Designing a nanobody against a MogA/MoaB family protein

The target is a MogA/MoaB family molybdenum cofactor biosynthesis protein from Mesoaciditogaceae.

Target sequence: MKVAILTVSDRCSRNEMKDQNVETIKEMISGIGEVVAYEVVPDERELISRQLIFFCDDMKVDLVLTAGGTGFAPRDVTPEATKEIIEKEVPGIPEMMRVSTFFSKTHNSILSRATAGIRKSTLIVNLPGNPNGVREDLEVIMDILPLGISVLGGKPHNHAKLGDGTHDGT

Starting nanobody, numbered sequentially along the chain: QVQLVETGGGLVQPGGSLKLSCAASGSTSGLTIMGWYRQAPGKQRELVATMGRFGLANSEDSVKGRFTISRDNAKNTVYLQMNSLKPEDTAVYYCNAYSLEGSVTEYWGQGTQVTVSS

The two are predicted to dock like this:
């Protein structure tokens, strides 16, 4: 699969801080896809949405991973920018990221406003703005991303076989 | 405003090589991703390759391994090295640049003709 990374950070966009997330994402994705694009934008709704549209519409990547802007800070608007341009919500992804992390790592996961959605043939998933949070959330969903992207590309699937591998007619 | 000027097109035999160049001028500070599209007669314009300002390249499967995109950020110039050219690569090649500044999101060059014919 082809992957684009969008870092959302005022300080990274001004070269005032090194992006700590891009290498973590590249490392974790390397087994299932190729990172073909990386951009940095400030925490500004319009700029986030425009970059997402370009990744989806022009580059036609399979997956966009955003990093940052999912908390309660006044400038955190990545979920709103994402919701503005998606055609279908994918609520199960961010729900499971929050629930799994809550029970295994930190109760702070419920403060995440991360979303996920589909635009055309592209899945977009919001990740937090720190490397540990990025790793934790990707660990939750890594195994299902290839399946989700394959289905999104229009390949025929038998969902009964994907769940547990049983064929006994239960 | 940004202006994109392509050079390097021409007529070449199958199996040959060409190198395209695209220089951006004007208010280039907002440019992020630059790339190449092509349009064959009677077909839709299609993406060929892109390169972001951080050095990540993307190319379509049909040209992967034959075409190499590179970029000189100091010159605001993107290049397309085209090797092992096939008749199917015959098209007008357009430079494209994406911008995060102003109301204009994309800029296009005028195009350069590449013809692969024996």
């Amino acid at each position: 699969m082809k992957v684009a990374i969008l870092t959302v950070s005022d300080r990274c966009s001004r070269n005032e801080m090194k992006d700590q997330n891009v290498e973590t994402i590249k490392e974790m994705i390397s087994g299932i896809g190729e990172v073909v694009a990386y951009e940095v934008v400030p925490d500004e709704r319009e700029l986030i949405s425009r970059q997402l549209i370009f990744f989806c519409d022009d580059m036609k990547v399979d997956l966009v991973l955003t990093a940052g802007g999912t908390g309660f800070a006044p400038r955190d608007v990545t979920p709103e920018a994402t919701k503005e341009i998606i055609e279908k919500e994918v609520p199960g992804i961010p729900e499971m990221m929050r629930v799994s992390t809550f029970f295994s790592k930190t109760h702070n996961s419920i403060l995440s406003r991360a979303t996920a959605g589909i635009r055309k043939s592209t899945l977009i998933v919001n990740l937090p703005g720190n490397p540990n949070g990025v790793r934790e959330d990707l660990e939750v969903i890594m195994d299902i991303l290839p399946l989700g992207i394959s289905v999104l590309g229009g390949k025929p699937h038998n969902h009964a076989k994907l769940g547990d591998g049983t064929h006994d007619g239960t | 405003q940004v202006q994109l000027v392509e050079t390097g097109g021409g007529l070449v035999q199958p199996g040959g090589s060409l190198k395209l160049s695209c220089a951006a001028s004007g208010s280039t500070s907002g440019l992020t991703i630059m790339g190449w599209y092509r349009q064959a007669p009677g077909k839709q314009r299609e993406l060929v390759a892109t390169m972001g300002r951080f050095g990540l390249a993307n190319s379509e499967d049909s040209v992967k391994g034959r075409f190499t995109i590179s970029r000189d950020n100091a010159k605001n110039t993107v290049y397309l090295q085209m090797n092992s050219l096939k008749p199917e690569d015959t098209a007008v090649y357009y430079c494209n640049a994406y911008s995060l500044e102003g109301s204009v999101t994309e800029y296009w060059g005028q195009g350069t003709q590449v013809t692969v014919s024996s």

All structures and binding effects described here are predicted by computation, and none is measured.

Variant 1. The swap is A57L, in the binder's CDR2, where the alanine only grazes target V36. The predicted consequence of A57L is greatly weakened binding. The model can no longer place the binder reliably, so there are no new contacts to read. A position that contributes little may still have no room for a larger side chain. The starting design stays.

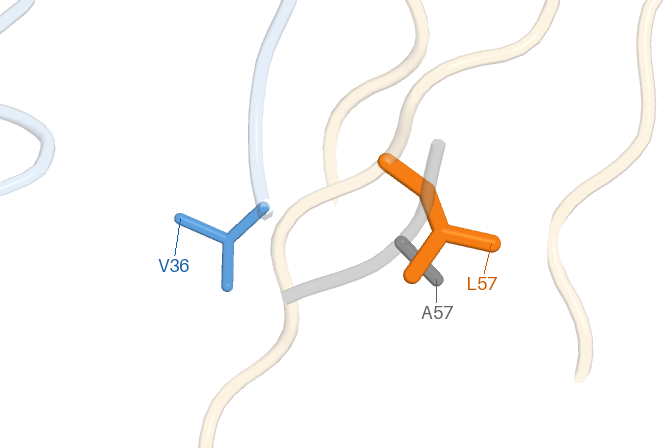
A57L beside target V36, with the old side chain in gray, the new one in orange and target residues in blue. Dashes in these pictures mark polar contacts in a single prediction; the discussion ignores those that don't recur across predictions.

Variant 2. G52R/N58P changes CDR2 in two places. G52 brushes target E39, while N58 hydrogen-bonds to target K2 and rests against V36 and M59. As long as this pair is included, the binder is expected to fall far short of the starting design. No dependable binding orientation emerges. Proline cannot supply the asparagine's hydrogen bond, and arginine may not fit where glycine does, so either could be responsible.

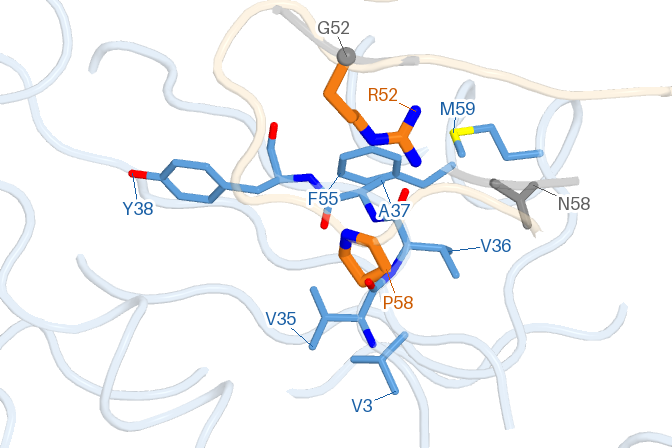
G52R/N58P overlaid on the earlier pose, near target V36, A37, Y38 and M59.

Variant 3. I33L alters a CDR1 residue that lies against target E39 and F54. In this binder, I33L sharply reduces predicted binding, and the position of the nanobody becomes uncertain. Leucine matches isoleucine in size and hydrophobicity but branches one carbon farther from the backbone. This site therefore seems to read the exact shape of the side chain.

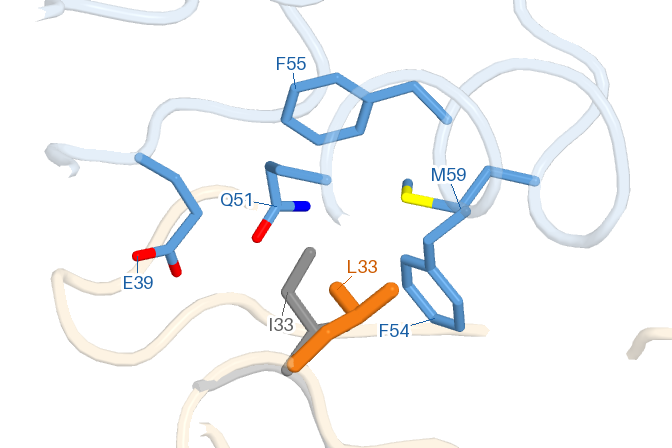
I33L overlaid on the earlier pose, with target E39, Q51, F54 and F55.

Variant 4. T32H/I33M/G102E spans CDR1 and CDR3. T32 touches target E39, I33 touches target E39 and F54, and the backbone of G102 hydrogen-bonds to target R50. The modelled consequence is much weaker binding, without a trustworthy complex. Losing the isoleucine is a plausible cause, given variant 3, but the other swaps may contribute. The starting design remains the best design so far.

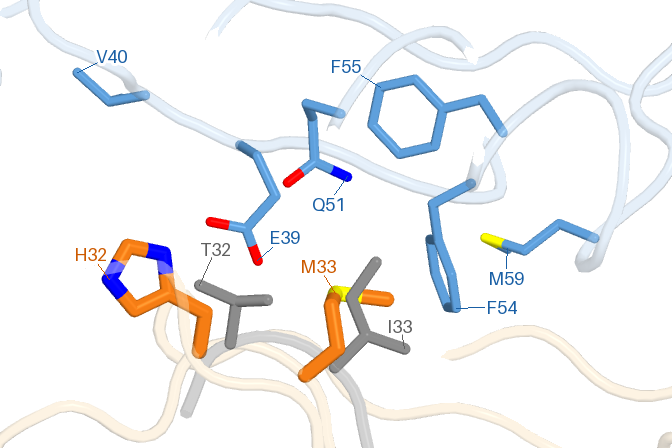
The T32H and I33M swaps, near target E39, V40 and F54.

Variant 5. E101D/G102H changes neighbors in CDR3. E101 has only marginal contact with target R50, and G102 holds the backbone hydrogen bond to it. With this pair included, the binder is predicted to outbind the starting design by a wide margin. D101 takes over the backbone bond to R50, while H102 hydrogen-bonds to target E44 and E46 and leans on target L47. The framework also engages: binder Y37 hydrogen-bonds to target D58, binder L47 meets target M59, and binder D61 forms a salt bridge with target K2. Reaching the acidic patch may help seat the whole nanobody, though neither swap can be credited alone. Both carry forward.

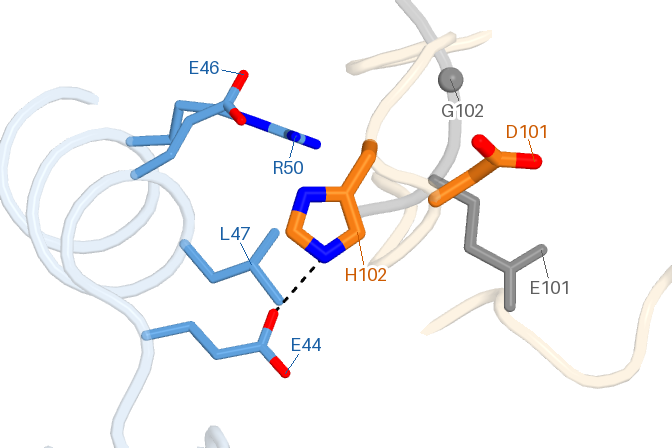
E101D/G102H with target E44, E46, L47 and R50.

Variant 6. In L31I/A57I, the CDR1 leucine has no persistent partner on the target, and the CDR2 alanine just reaches target V36. In this binder, the pair greatly reduces predicted binding and leaves the docking unresolved. As in variant 1, a bulkier residue occupies position 57, which suggests crowding, although L31I could also disturb its own loop. Both swaps are dropped.

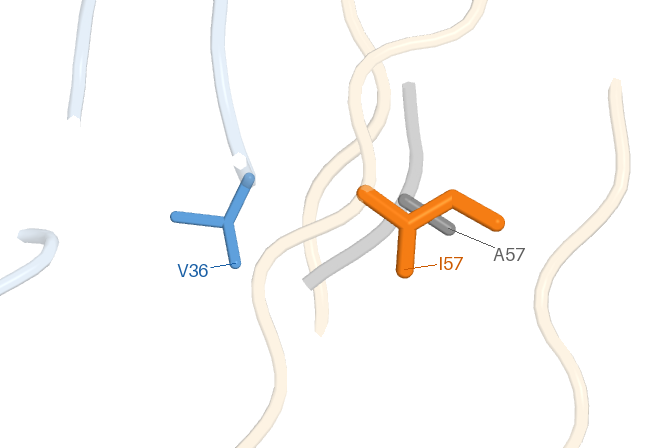
The A57I swap overlaid on the earlier pose, beside target V36.

Variant 7. D101V/H102F replaces the aspartate whose backbone bonds to target R50 and the histidine that contacts target E44, E46 and L47. The computed consequence is far weaker binding, with no reliable arrangement of the two proteins. Phenylalanine keeps a ring but cannot hydrogen-bond to the glutamates, and valine removes a negative charge near R50. This loop probably needs polar side chains here, and variant 5 remains the best design so far.

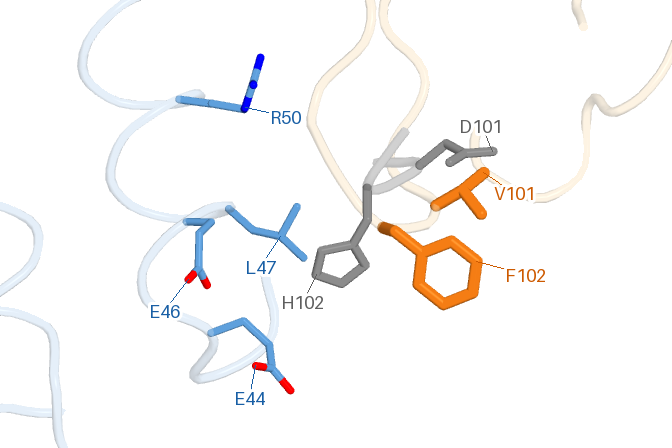
D101V/H102F with target E44, E46, L47 and R50.

Variant 8. I33T/L56M/L100A edits all three CDRs. I33 contacts target E39 and F54, L56 lies along target V36, A37 and Y38, and L100 lightly touches target V40, V41 and L47. As long as these swaps are included, the binder is expected to badly underperform the best design so far. The model finds no convincing placement. Threonine and alanine both remove hydrophobic surface, which may loosen the fit, but the effect of methionine cannot be separated from theirs.

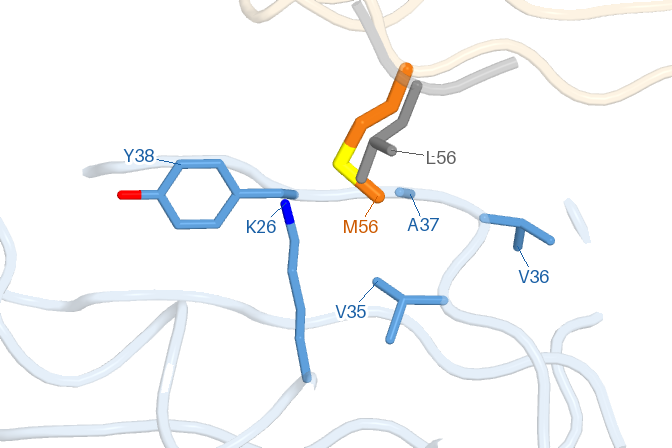
The L56M swap overlaid on the earlier pose, near target K26, V36, A37 and Y38.

Variant 9. L56Y/Y98N/H102R changes CDR2 and CDR3. L56 covers target V36 to Y38, Y98 hydrogen-bonds to the backbone of target R50 and rests on target F54, and H102 contacts target E44, E46 and L47. In this binder, the trio boosts predicted binding. Y56 spreads over target K26, V35, A37 and Y38, N98 keeps the F54 contact without the hydrogen bond, and R102 forms a salt bridge with E44. The broader ring and the charge pairing are both plausible gains, though individual contributions are unknown. This becomes the best design so far.

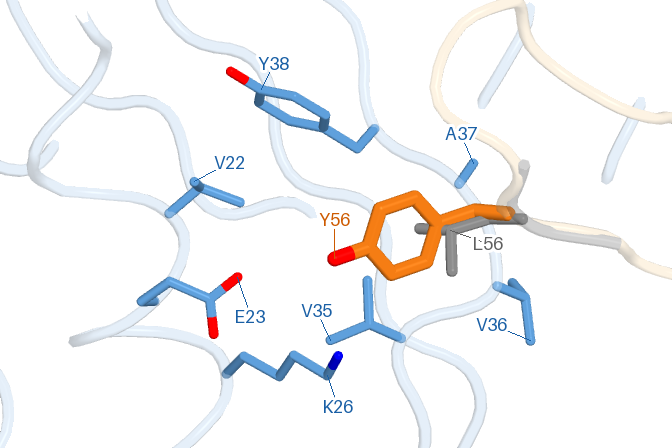
The L56Y swap with target K26, V35, V36, A37 and Y38.

Variant 10. F54D/N98D/L100N starts from the binder's own F54, in CDR2, which covers target Y38, E39 and V40. N98 touches target F54, and L100 skims target V40, V41, L47 and R50. The predicted consequence is severely weakened binding, and the complex is too uncertain to interpret. The swaps put an acid near target E39, a charge beside an aromatic ring and an amide by hydrophobic residues. Any of these could be costly, and none is kept.

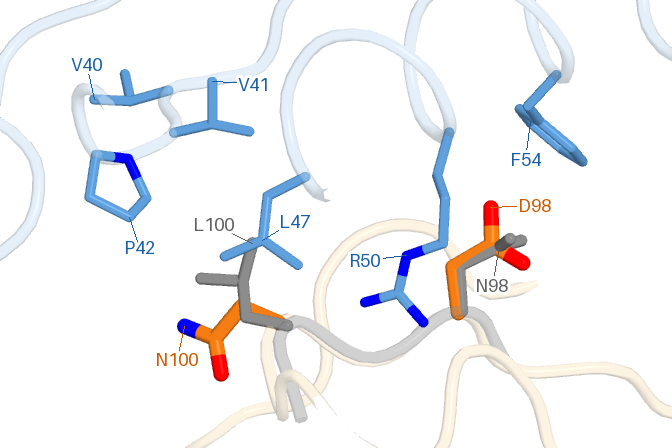
The N98D and L100N swaps overlaid on the earlier pose, near target V41, L47, R50 and F54.

Variant 11. R53I/N58W changes two polar CDR2 residues. R53 forms a salt bridge with target E39 and hydrogen-bonds to the backbone of V40, while N58 bonds to target K2 and touches V36 and M59. With this pair included, the binder is predicted to trail the best design so far by a long way. I53 makes no lasting contact. W58 still meets V36 and M59 and bonds to the M59 backbone, but it gives up K2. Binder S59 and D101 also lose their backbone bonds to target K2 and R50. The tryptophan apparently cannot make up for these polar anchors, so variant 9 stands.

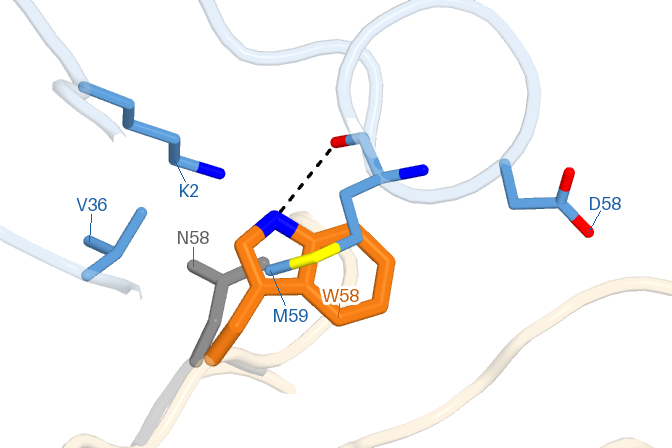
The N58W swap with target K2, V36, D58 and M59.

Variant 12. I33S/A57F/D101Y replaces the isoleucine against target E39 and F54, the alanine at the edge of target V36, and the aspartate whose backbone bonds to target R50. In this binder, the combination steeply reduces predicted binding, and no credible complex results. Shrinking residue 33 and enlarging residue 57 both echo earlier losses, but the cause cannot be assigned to one swap. All are discarded.

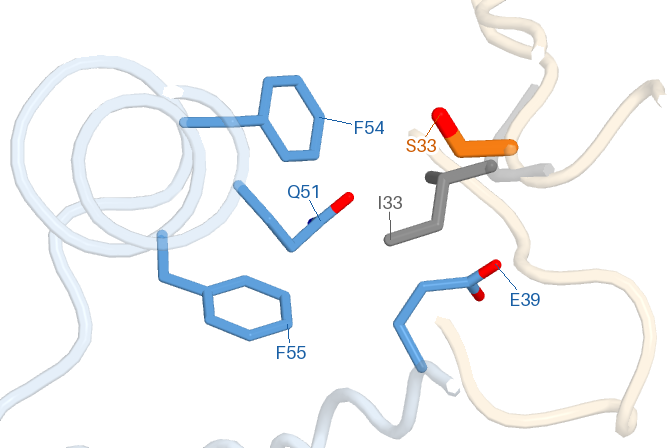
The I33S swap with target E39, Q51, F54 and F55.

Variant 13. N98L changes the CDR3 asparagine that sits against target F54. The computed consequence of N98L is strengthened binding. Leucine touches the same residue, so the likely difference is the quality of the contact: a nonpolar side chain suits a phenyl ring and avoids the cost of burying an amide. Because the swap comes alone, it takes the credit, and it joins the best design so far.

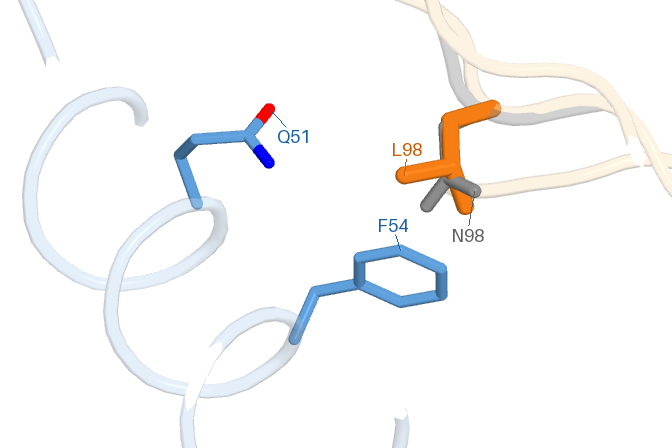
N98L with target Q51 and F54.

Variant 14. I33T/R102G alters the CDR1 contact with target E39 and F54 and the CDR3 salt bridge to target E44. As long as this pair is included, the binder is expected to perform far below the best design so far. T33 retains only F54, and G102 no longer holds the target. Binder D101 loses its backbone bond to target R50, and binder E106 comes near the like-charged target D58. Both smaller side chains give up contacts, which probably lets the interface shift. Neither is kept.

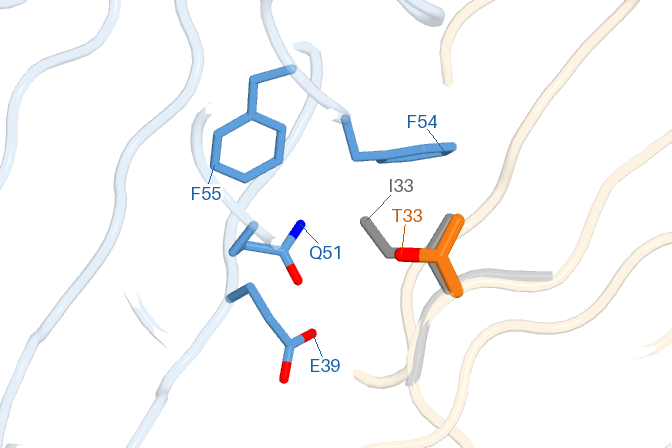
The I33T swap with target E39, Q51, F54 and F55.

Variant 15. In T50L/L100M, the CDR2 threonine is in slight contact with target F54 and M59, and the CDR3 leucine rests on target V41. In this binder, the pair strongly reduces predicted binding. L50 presses against F54 and M59, M100 adds target L47, binder V104 meets target R50, and binder N58 bonds to the M59 backbone while pulling back from target K2. However, the D101 bond to R50 and the R102 salt bridge to E44 disappear, and binder E106 approaches target D58. The extra hydrophobic contact seems to come at the price of CDR3's polar anchors, so variant 13 stays.

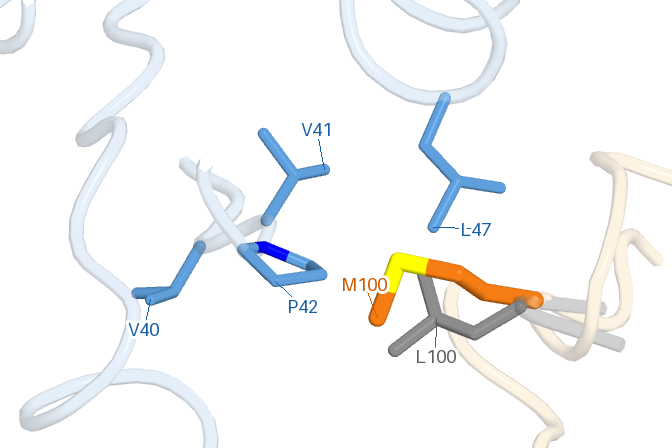
The L100M swap with target V40, V41, P42 and L47.

Variant 16. A57V/D101E modestly enlarges the alanine bordering target V36 and the aspartate whose backbone bonds to target R50. The predicted consequence is weakened binding. V57 still only grazes V36, and E101 has no stable partner. Binder L100 and V104 settle on target L47, with V104 also reaching R50, but binder R102 loses its salt bridge to target E44, Y37 loses its bond to target D58, and N58 draws back from target K2. The longer acid may reposition CDR3, although valine could share the blame. Both swaps are dropped.

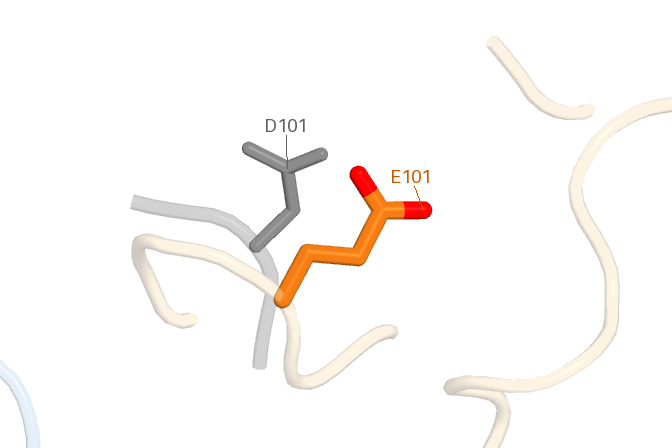
The D101E swap, with no target residue near enough to be drawn.

The best design overall is variant 13, which differs from the start by L56Y/Y98L/E101D/G102R. It is predicted to bind far better than the starting nanobody, and its interface is modelled with confidence.

Final sequence: QVQLVETGGGLVQPGGSLKLSCAASGSTSGLTIMGWYRQAPGKQRELVATMGRFGYANSEDSVKGRFTISRDNAKNTVYLQMNSLKPEDTAVYYCNALSLDRSVTEYWGQGTQVTVSS

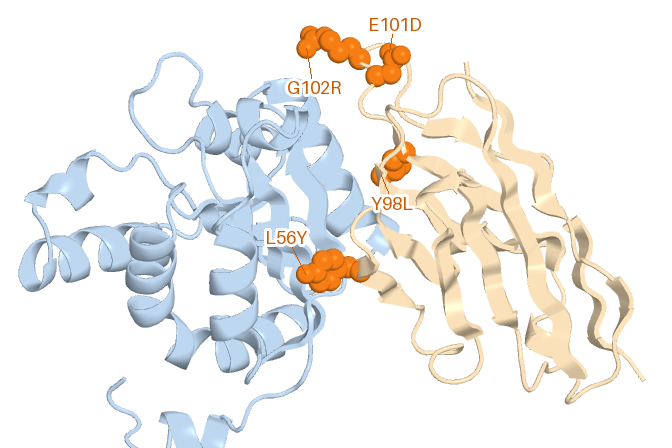
The whole final complex, with the target in pale blue, the binder in pale orange and the side chains that differ from the start as orange spheres.

The predictions favor a binder that covers the target's strand around Y38 and E39 together with the helix bearing R50 and F54. Along the strand, binder R53 supplies a positive charge for E39 and a hydrogen bond to the V40 backbone, and the aromatic binder F54 covers Y38 to V40. Binder Y56 extends this surface and, in the final model, hydrogen-bonds to target K26. Target F54 favors shape-matched hydrophobic partners, namely isoleucine at binder position 33 and leucine rather than asparagine at 98. These two preferences rest on single swaps, while most of the others are inferred from combinations.

Around this core, the predictions favor polar anchors. In CDR3, D101 and T105 bond to target R50, and position 102 does best with a hydrogen-bond donor, arginine or histidine, that reaches target E44. Binder N58, S59 and D61 hold target K2, while framework residues Y37 and K64 pair with target D58 and E34.

The predictions argue against replacing I33, even with leucine, and against enlarging A57. They also disfavor stripping the polar side chains from binder positions 53, 58, 101 and 102, replacing the hydrophobic residues at 54 and 100 with polar ones, and adding bulk that gains contact at the expense of the anchors on target R50 and E44.